# Reading mutations at a nanobody interface with a DUF982 protein

The starting design is a 125-residue nanobody that sits against a helix of its target, a DUF982 domain-containing protein from Phyllobacteriaceae. All structures and rankings here reflect how a prediction model sees the interface, not laboratory measurements.

Target sequence: MNDRMFDSPVFVKSGDSLIQEIACLEDALEFLYAWPKNRRGTIFETALRACQRAFDGGYPLTAARDAFSGFARSVKILEDVSMPLPWMTGKGGRGGGLTV

Starting nanobody: QVQLVESGGGSVQAGGSLRLSCAASGRDVDNYIMAWFRQAPGKERENVAVISVIGLKIYYAESVKGRFTISRDNAKNTVYLQMNSLKPEDTAVYYCAAQEYPASLDYFSEEYAYWGQGTQVTVSS

Predicted structure:
């Protein structure tokens, strides 16, 4: 199993109708590096730094997940996993979540 | 608005190596999933390899695993395919393709919006 796997995935809105599963640090870094450069604020930079440090082994994995979730919430793409039907399949390396 | 141009194709004997390049222009592709496809005469186009935005996730077709390596240099807006231990069955036109992220790491050709014109690779026995 990948040592960079989150305890639980973070689900984010992807495009117009899909929900993307962010299950590990690799997923988070791919998402963050693809985020538009002109929309990278302080919360984005904090999440990127946390995920990079965790990837390098110098930062707790759970703290990096929380920083990523905080970024996703700040840009209003975070899906609340407390919903009764949390799984979706869409475009992503791992399946799960809701299609809206 | 993304133009892709492949280069590096040619003829080589079985067991040889070639390195394909795909230069992107018109727009930076540093937020695109990039892929190589190939099409042999009389066959359907098939995926060869896919590389994620920063290369942390890579997919290879089983027929090329261990022999081909996809890589990218976002500073140069370029994607590469290093092809080693070439076989006659690798003979095909090779295409570079781009799909805007966020998207899955797809190996289906219909998911890719931008395509190069292709470069011929011929492997003689």
């Amino acid at each position: 199993m990948n040592d960079r796997m989150f305890d639980s995935p973070v689900f984010v809105k992807s495009g117009d109708s899909l929900i993307q599963e962010i299950a590990c640090l690799e997923d988070a870094l791919e998402f963050l590096y693809a985020w538009p450069k002109n929309r990278r604020g302080t919360i984005f930079e904090t999440a990127l730094r946390a995920c990079q440090r965790a990837f390098d082994g110098g930062y707790p994995l759970t703290a990096a997940r929380d920083a990523f979730s905080g970024f996703a919430r700040s840009v209003k793409i975070l899906e609340d996993v407390s919903m009764p039907l949390p799984w979706m399949t869409g475009k992503g390396g791992r399946g799960g979540g809701l299609t809206v | 608005q993304v133009q892709l141009v492949e280069s590096g194709g040619g003829s080589v004997q079985a067991g040889g190596s070639l390195r394909l390049s795909c230069a992107a222009s018109g727009r930076d592709v540093d937020n695109y999933i990039m892929a190589w496809f190939r099409q042999a005469p009389g066959k359907e186009r098939e995926n060869v390899a896919v590389i994620s935005v920063i290369g942390l996730k890579i997919y290879y077709a089983e027929s090329v695993k261990g022999r081909f390596t996809i890589s990218r240099d976002n500073a140069k807006n370029t994607v590469y395919l290093q092809m080693n231990s070439l076989k006659p069955e690798d003979t095909a036109v090779y295409y570079c393709a781009a799909q805007e992220y966020p998207a899955s790491l797809d190996y289906f050709s219909e998911e890719y919006a931008y395509w190069g014109q292709g470069t011929q690779v011929t492997v003689s026995s």

Numbering runs sequentially along each chain, without an antibody scheme. Mutations always refer to the binder.

The binder's CDR2 loop surrounds target Glu30, hydrogen-bonding to it through Ser52 and the backbone of residues 53 to 56. Binder Val53, Ile54 and Leu56 lie against the helix, while Asp30 (CDR1) and Lys57 form salt bridges with target Lys37 and Asp27, respectively.

## V53A

What does a smaller CDR2 side chain do? The variant ranks better and becomes the current lead. Ala53 keeps valine's backbone bond to target Glu30 and contact with Ala34, and adds Tyr33. The pose shifts, bringing binder Pro102 against target Gly15, so the gain may come from reseating the nanobody.

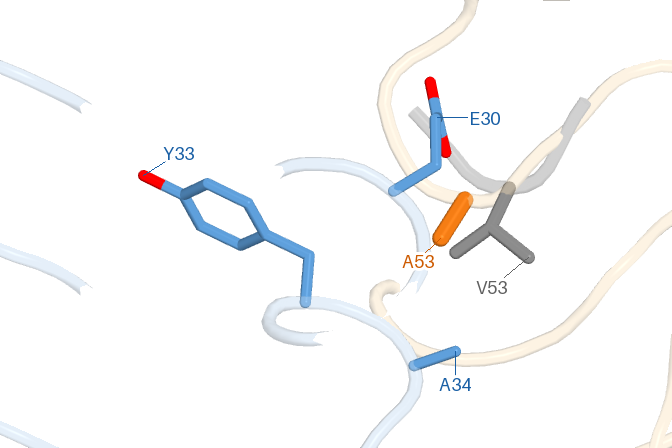
V53A beside target Glu30, Tyr33 and Ala34, with the old side chain gray, the new one orange and target residues blue. Throughout, dashed lines are the polar contacts of just the one model drawn; the description keeps to bonds found in a majority of the models.

## N31T + Y101N + Y107T + F108R

Can CDR3 give up three aromatics while CDR1 takes a threonine? This combination ranks worse. Thr31 preserves contact with target Ala34 and Lys37, but Asn101 only grazes Ala34, where tyrosine covered Phe31, Trp35 and Pro36. Binder positions 107 and 108 let go of target Arg94, and the pose moves. Lost aromatic packing is a plausible cause.

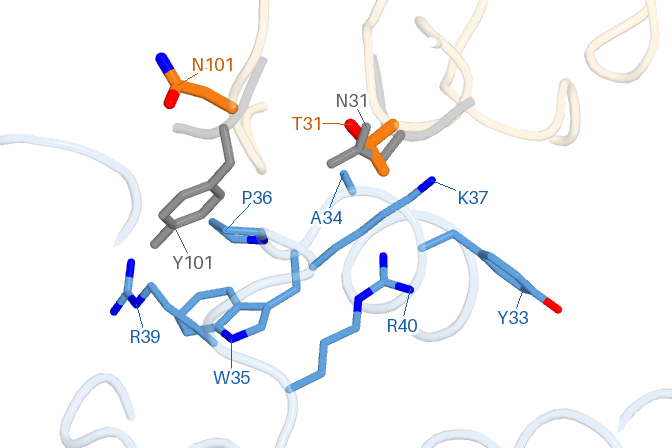
N31T and Y101N near target Ala34, Trp35, Pro36 and Lys37.

## I54L + L56A + Y107S + F108L

How does changing hydrophobic residues in both CDR2 and CDR3 fare? It ranks far lower, with no reliable pose. In the current lead, binder Ile54 and Leu56 cover target Leu29 and Glu30, while Tyr107 and Phe108 touch Arg94. Reshaping both patches may remove too much support.

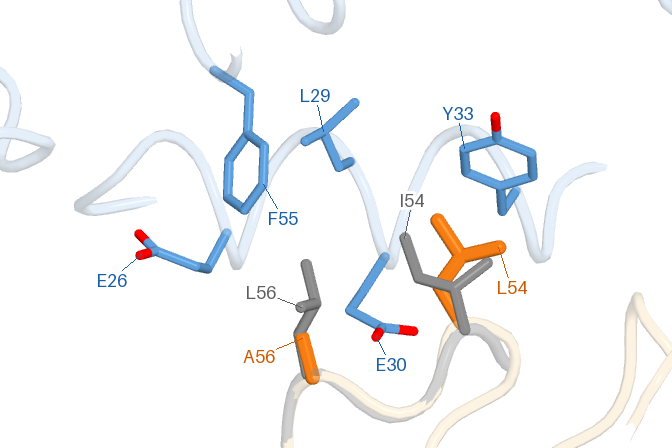
I54L and L56A, overlaid on the earlier pose, near target Glu26, Leu29, Glu30 and Tyr33.

## A103V

Is there room for valine at CDR3 position 103? Here it is predicted to be strongly deleterious, and the model cannot place the binder confidently. Ala103 only brushes target Ser14 and Gln20. Crowding is possible, but these contacts do not explain so large a drop.

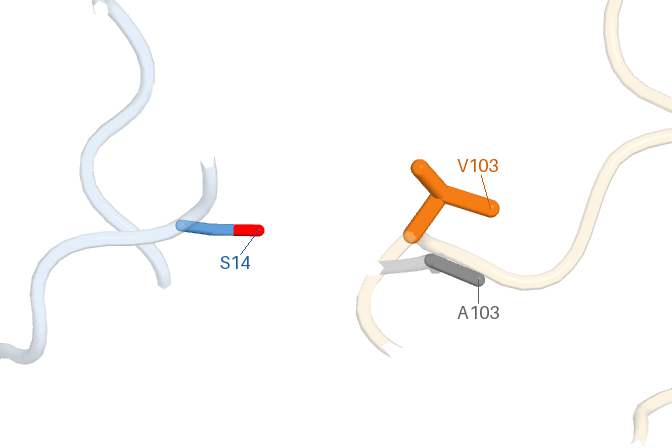
A103V beside target Ser14.

## N31T + A53V + S104R + E110S

What if Val53 returns alongside CDR1 and CDR3 mutations? The set is predicted to boost binding and becomes the current lead. Binder Thr31 and Val53 keep their predecessors' contacts, and position 110 stays off the target. Unlike serine, Arg104 reaches target Leu18, despite the like charge of nearby Lys91. Its long side chain may supply useful packing, though no mutation is isolated.

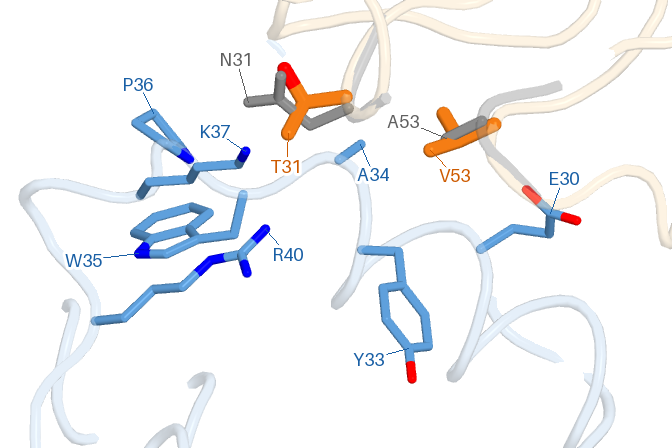
N31T and A53V near target Glu30, Tyr33, Ala34 and Lys37.

## I54M + Y101V + P102L

Do other hydrophobic shapes suit these positions? The variant ranks far worse. Met54 retains isoleucine's contacts, but Val101 loses target Trp35 and Pro36, and Leu102 trades Gly15 for Ala34 and Trp35. As the pose shifts, binder Arg104 leaves target Leu18. The disturbed CDR3 is the likelier cause.

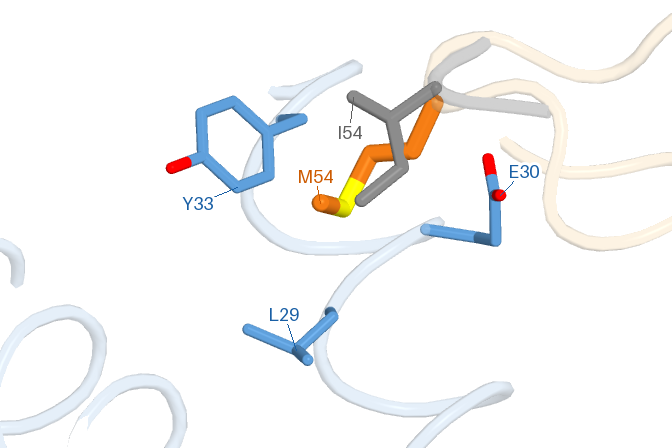
I54M beside target Leu29, Glu30 and Tyr33.

## L56R + Y101R + R104F

What happens when two arginines arrive and another becomes phenylalanine? Predicted binding diminishes sharply, and no dependable pose emerges. Binder Leu56 and Tyr101 had rested on target Leu29, Phe55, Trp35 and Pro36, nonpolar surfaces that probably suit charges poorly. The effect of replacing Arg104, beside target Leu18, cannot be separated.

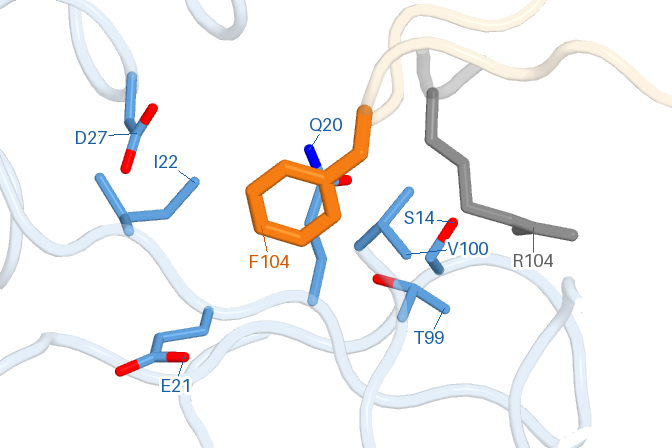
R104F, overlaid on the earlier pose, near target Ser14, Gln20, Ile22 and Asp27.

## A103V in the Arg104 background

Does valine behave differently in this setting? It is now predicted to be neutral, so the current lead stands. Where alanine skimmed target Gln20, Val103 makes a backbone hydrogen bond and also touches Ser14. The pose shifts, however, pulling binder Tyr101 off target Trp35 and Pro36, and Arg104 off Leu18. Gains and losses appear to cancel.

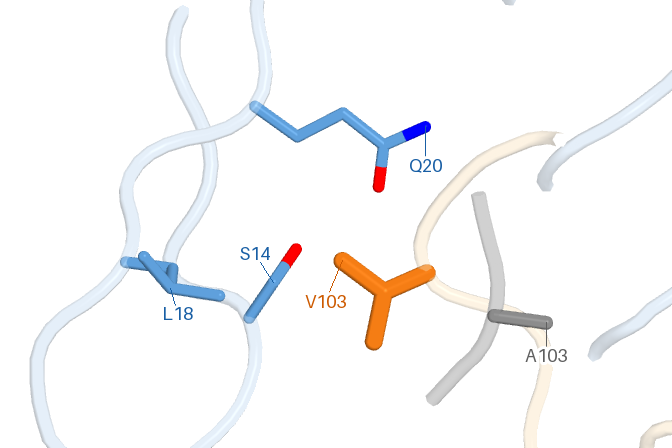
A103V near target Ser14, Leu18 and Gln20.

## A103V + Y107T + E111S

And with two further CDR3 mutations? The trio ranks higher and is carried forward as the current lead. Val103 bonds through backbone to target Gln20 and rests on Ala34, while binder Tyr101 and Arg104 stay engaged. Position 107 makes no lasting contact either way, and Ser111 gives up a salt bridge to target Lys91. Since valine alone is neutral, one or both companions seem to matter, perhaps by letting the loop settle differently.

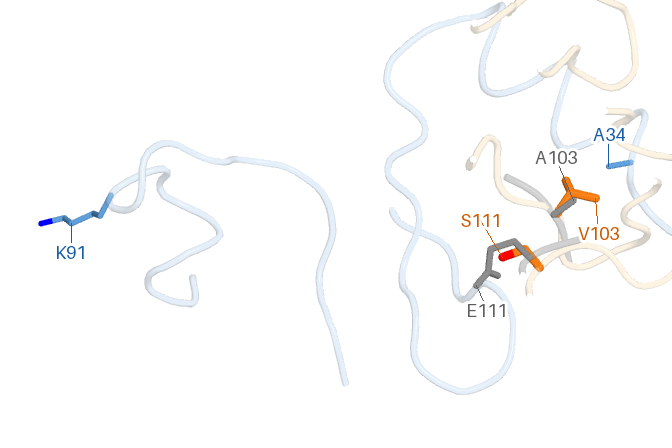
A103V and E111S with target Ala34 and Lys91.

## P102S

Can serine stand in for this CDR3 proline? It is predicted to diminish binding. Ser102 loses target Gly15 and barely reaches Ala34. Binder Val103 gains target Phe31, but Tyr101 loses both Phe31 and Trp35. In this setting, proline's rigid ring may help position the neighboring tyrosine.

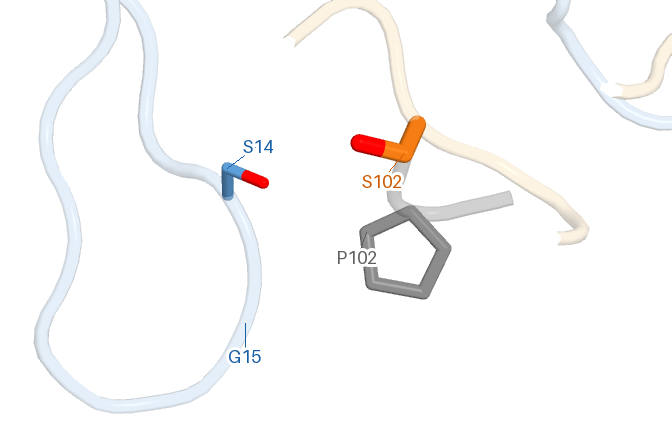
P102S near target Ser14 and Gly15.

## V53Y + I54L + K57F

Will CDR2 accept two aromatics and a leucine? The ranking falls steeply, with no trustworthy pose. Tyrosine may be too bulky where Val53 met target Tyr33 and Ala34, leucine alters the shape against Leu29, and Phe57 cannot replace lysine's salt bridge to Asp27. Any of these could contribute.

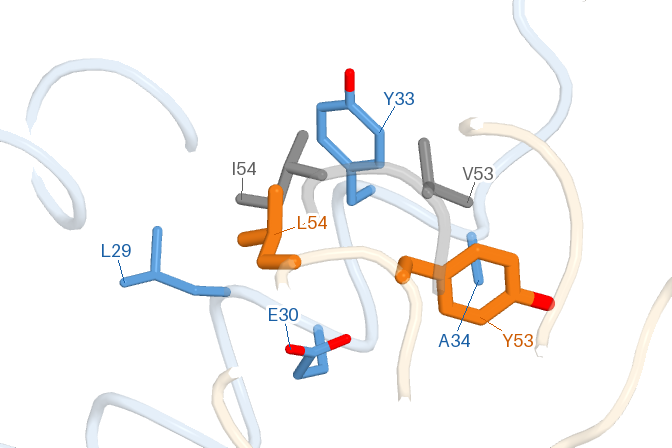
V53Y and I54L near target Leu29, Glu30, Tyr33 and Ala34.

## L56V

Does one carbon fewer matter at position 56? Yes, the variant ranks lower. Val56 keeps target Glu26 and the backbone bond to Glu30, but no longer lies against Glu30 or Phe55. Binder Ser52 also loses its packing on target Glu30, and Gly55 its hydrogen bond there. Leucine's reach appears to seat the whole loop.

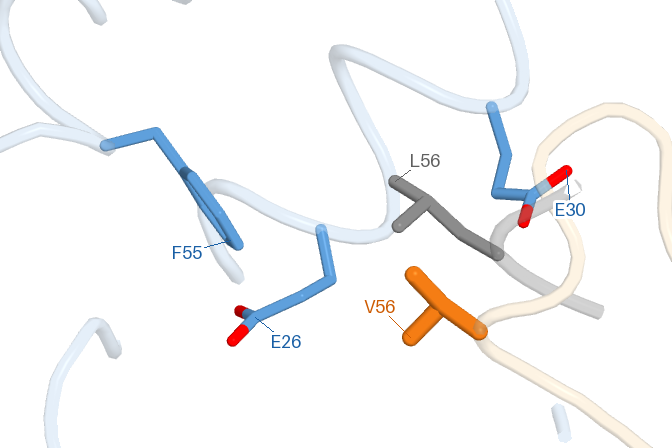
L56V near target Glu26, Glu30 and Phe55.

## E100K + P102S + D106S

What if Ser102 comes with the removal of two acidic residues? The ranking is about unchanged, and the current lead stays. Positions 100 and 106 have no stable target contact before or after, and Ser102 exchanges target Gly15 for a glancing touch on Gln20. In the shifted pose, binder Tyr101 loses target Trp35 and Pro36, while Asp28 gains Lys37 and Val103 packs against Gln20. These gains may offset serine's cost.

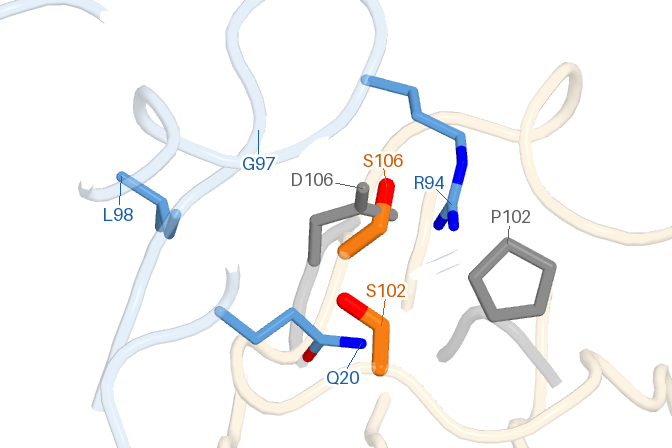
P102S and D106S with target Gln20, Arg94, Gly97 and Leu98, the old binder overlaid on the new pose.

## G55A

Must CDR2 position 55 be glycine? Alanine is predicted to be neutral and is not carried forward. The bond to target Glu30 survives, as expected for a backbone interaction, and the added methyl finds no new partner.

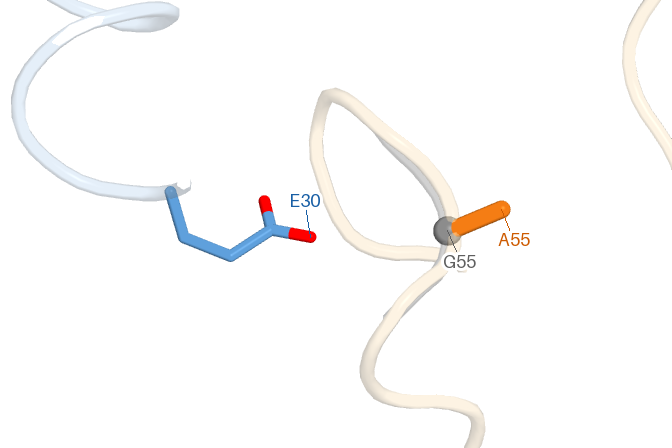
G55A beside target Glu30.

## Y101N + P102V + R104S + S109A

How does a broad rewrite of CDR3 fare? It is predicted to be deleterious. Asn101 only skims target Pro36, abandoning Phe31 and Trp35. Val102 loses target Gly15, Ser104 loses Leu18, and position 109 remains uninvolved. The loop probably covers too little of the target.

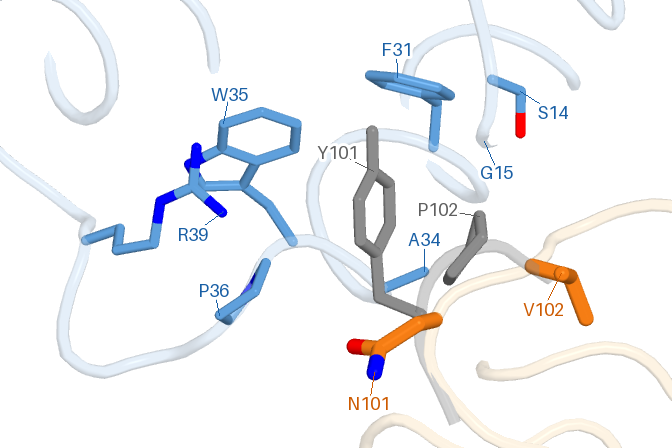
Y101N and P102V near target Gly15, Phe31, Trp35 and Pro36.

## V53H + I54D + L56H

Can polar residues replace CDR2's aliphatic ones? The variant ranks much worse and cannot be placed with confidence. The original side chains covered target Leu29, Tyr33, Ala34 and Phe55. Their replacements likely fit that surface poorly, and Asp54 may repel target Glu30.

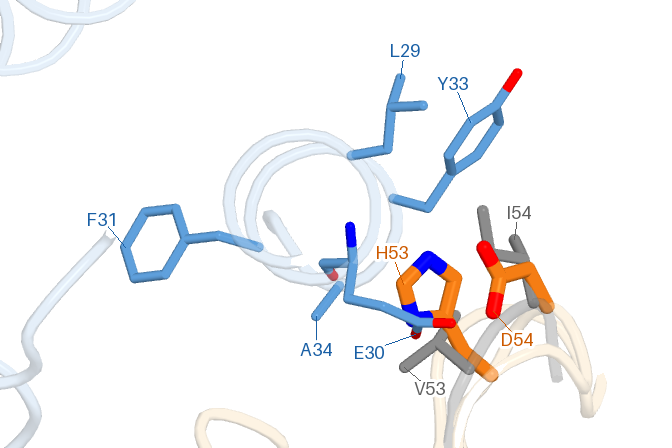
V53H and I54D, overlaid on the earlier pose, near target Leu29, Glu30, Tyr33 and Ala34.

## I54L + G55P + P102G + R104G

What follows from changing backbone flexibility in both loops, along with I54L? This ranks far lower, with no convincing pose. Pro55 lacks the backbone NH with which glycine can bond to target Glu30, and Leu54 reshapes the neighboring contact. Glycines at 102 and 104 remove side chains that met target Gly15 and Leu18. Both loops may therefore be unsettled.

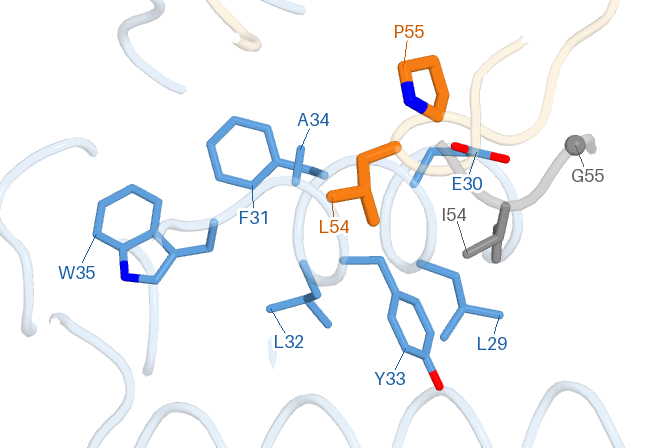
I54L and G55P, overlaid on the earlier pose, near target Leu29, Glu30 and Tyr33.

## The resulting design

The best design overall carries N31T + A103V + S104R + Y107T + E110S + E111S. It ranks far better than the start, with a confidently predicted interface.

Final nanobody: QVQLVESGGGSVQAGGSLRLSCAASGRDVDTYIMAWFRQAPGKERENVAVISVIGLKIYYAESVKGRFTISRDNAKNTVYLQMNSLKPEDTAVYYCAAQEYPVRLDTFSSSYAYWGQGTQVTVSS

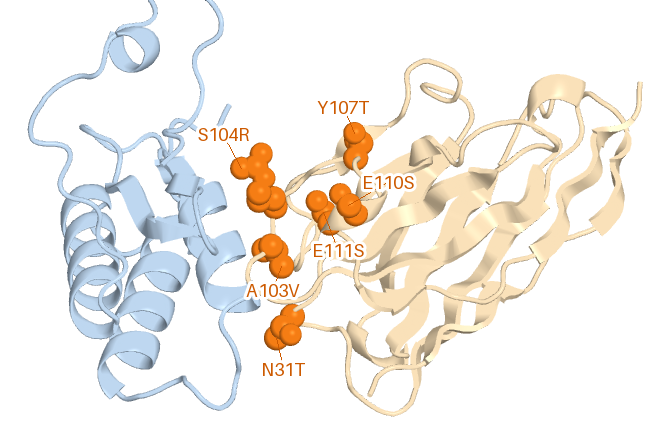
The whole final complex, with the target pale blue, the binder pale orange and side chains that differ from the start as orange spheres.

## What this target wants

The predictions favor a CDR2 that holds target Glu30 through Ser52 and backbone hydrogen bonds. Around it they favor valine or alanine at binder position 53, isoleucine at 54, glycine or alanine at 55 and leucine at 56. Binder Asp30 and Lys57 provide complementary charges for target Lys37 and Asp27, though neither is tested alone.

In CDR3, they favor aromatic Tyr101 over target Phe31, Trp35 and Pro36, rigid Pro102 at Gly15 and long Arg104 at Leu18. The value of Val103 depends on its background, and the binder's contacts with target Lys91 and Arg94 appear dispensable.

The predictions argue against shortening Leu56, replacing Tyr101, or putting bulky rings, polar groups or proline into the middle of CDR2. Much of that evidence comes from combined mutations, so it describes whole patches more firmly than single residues.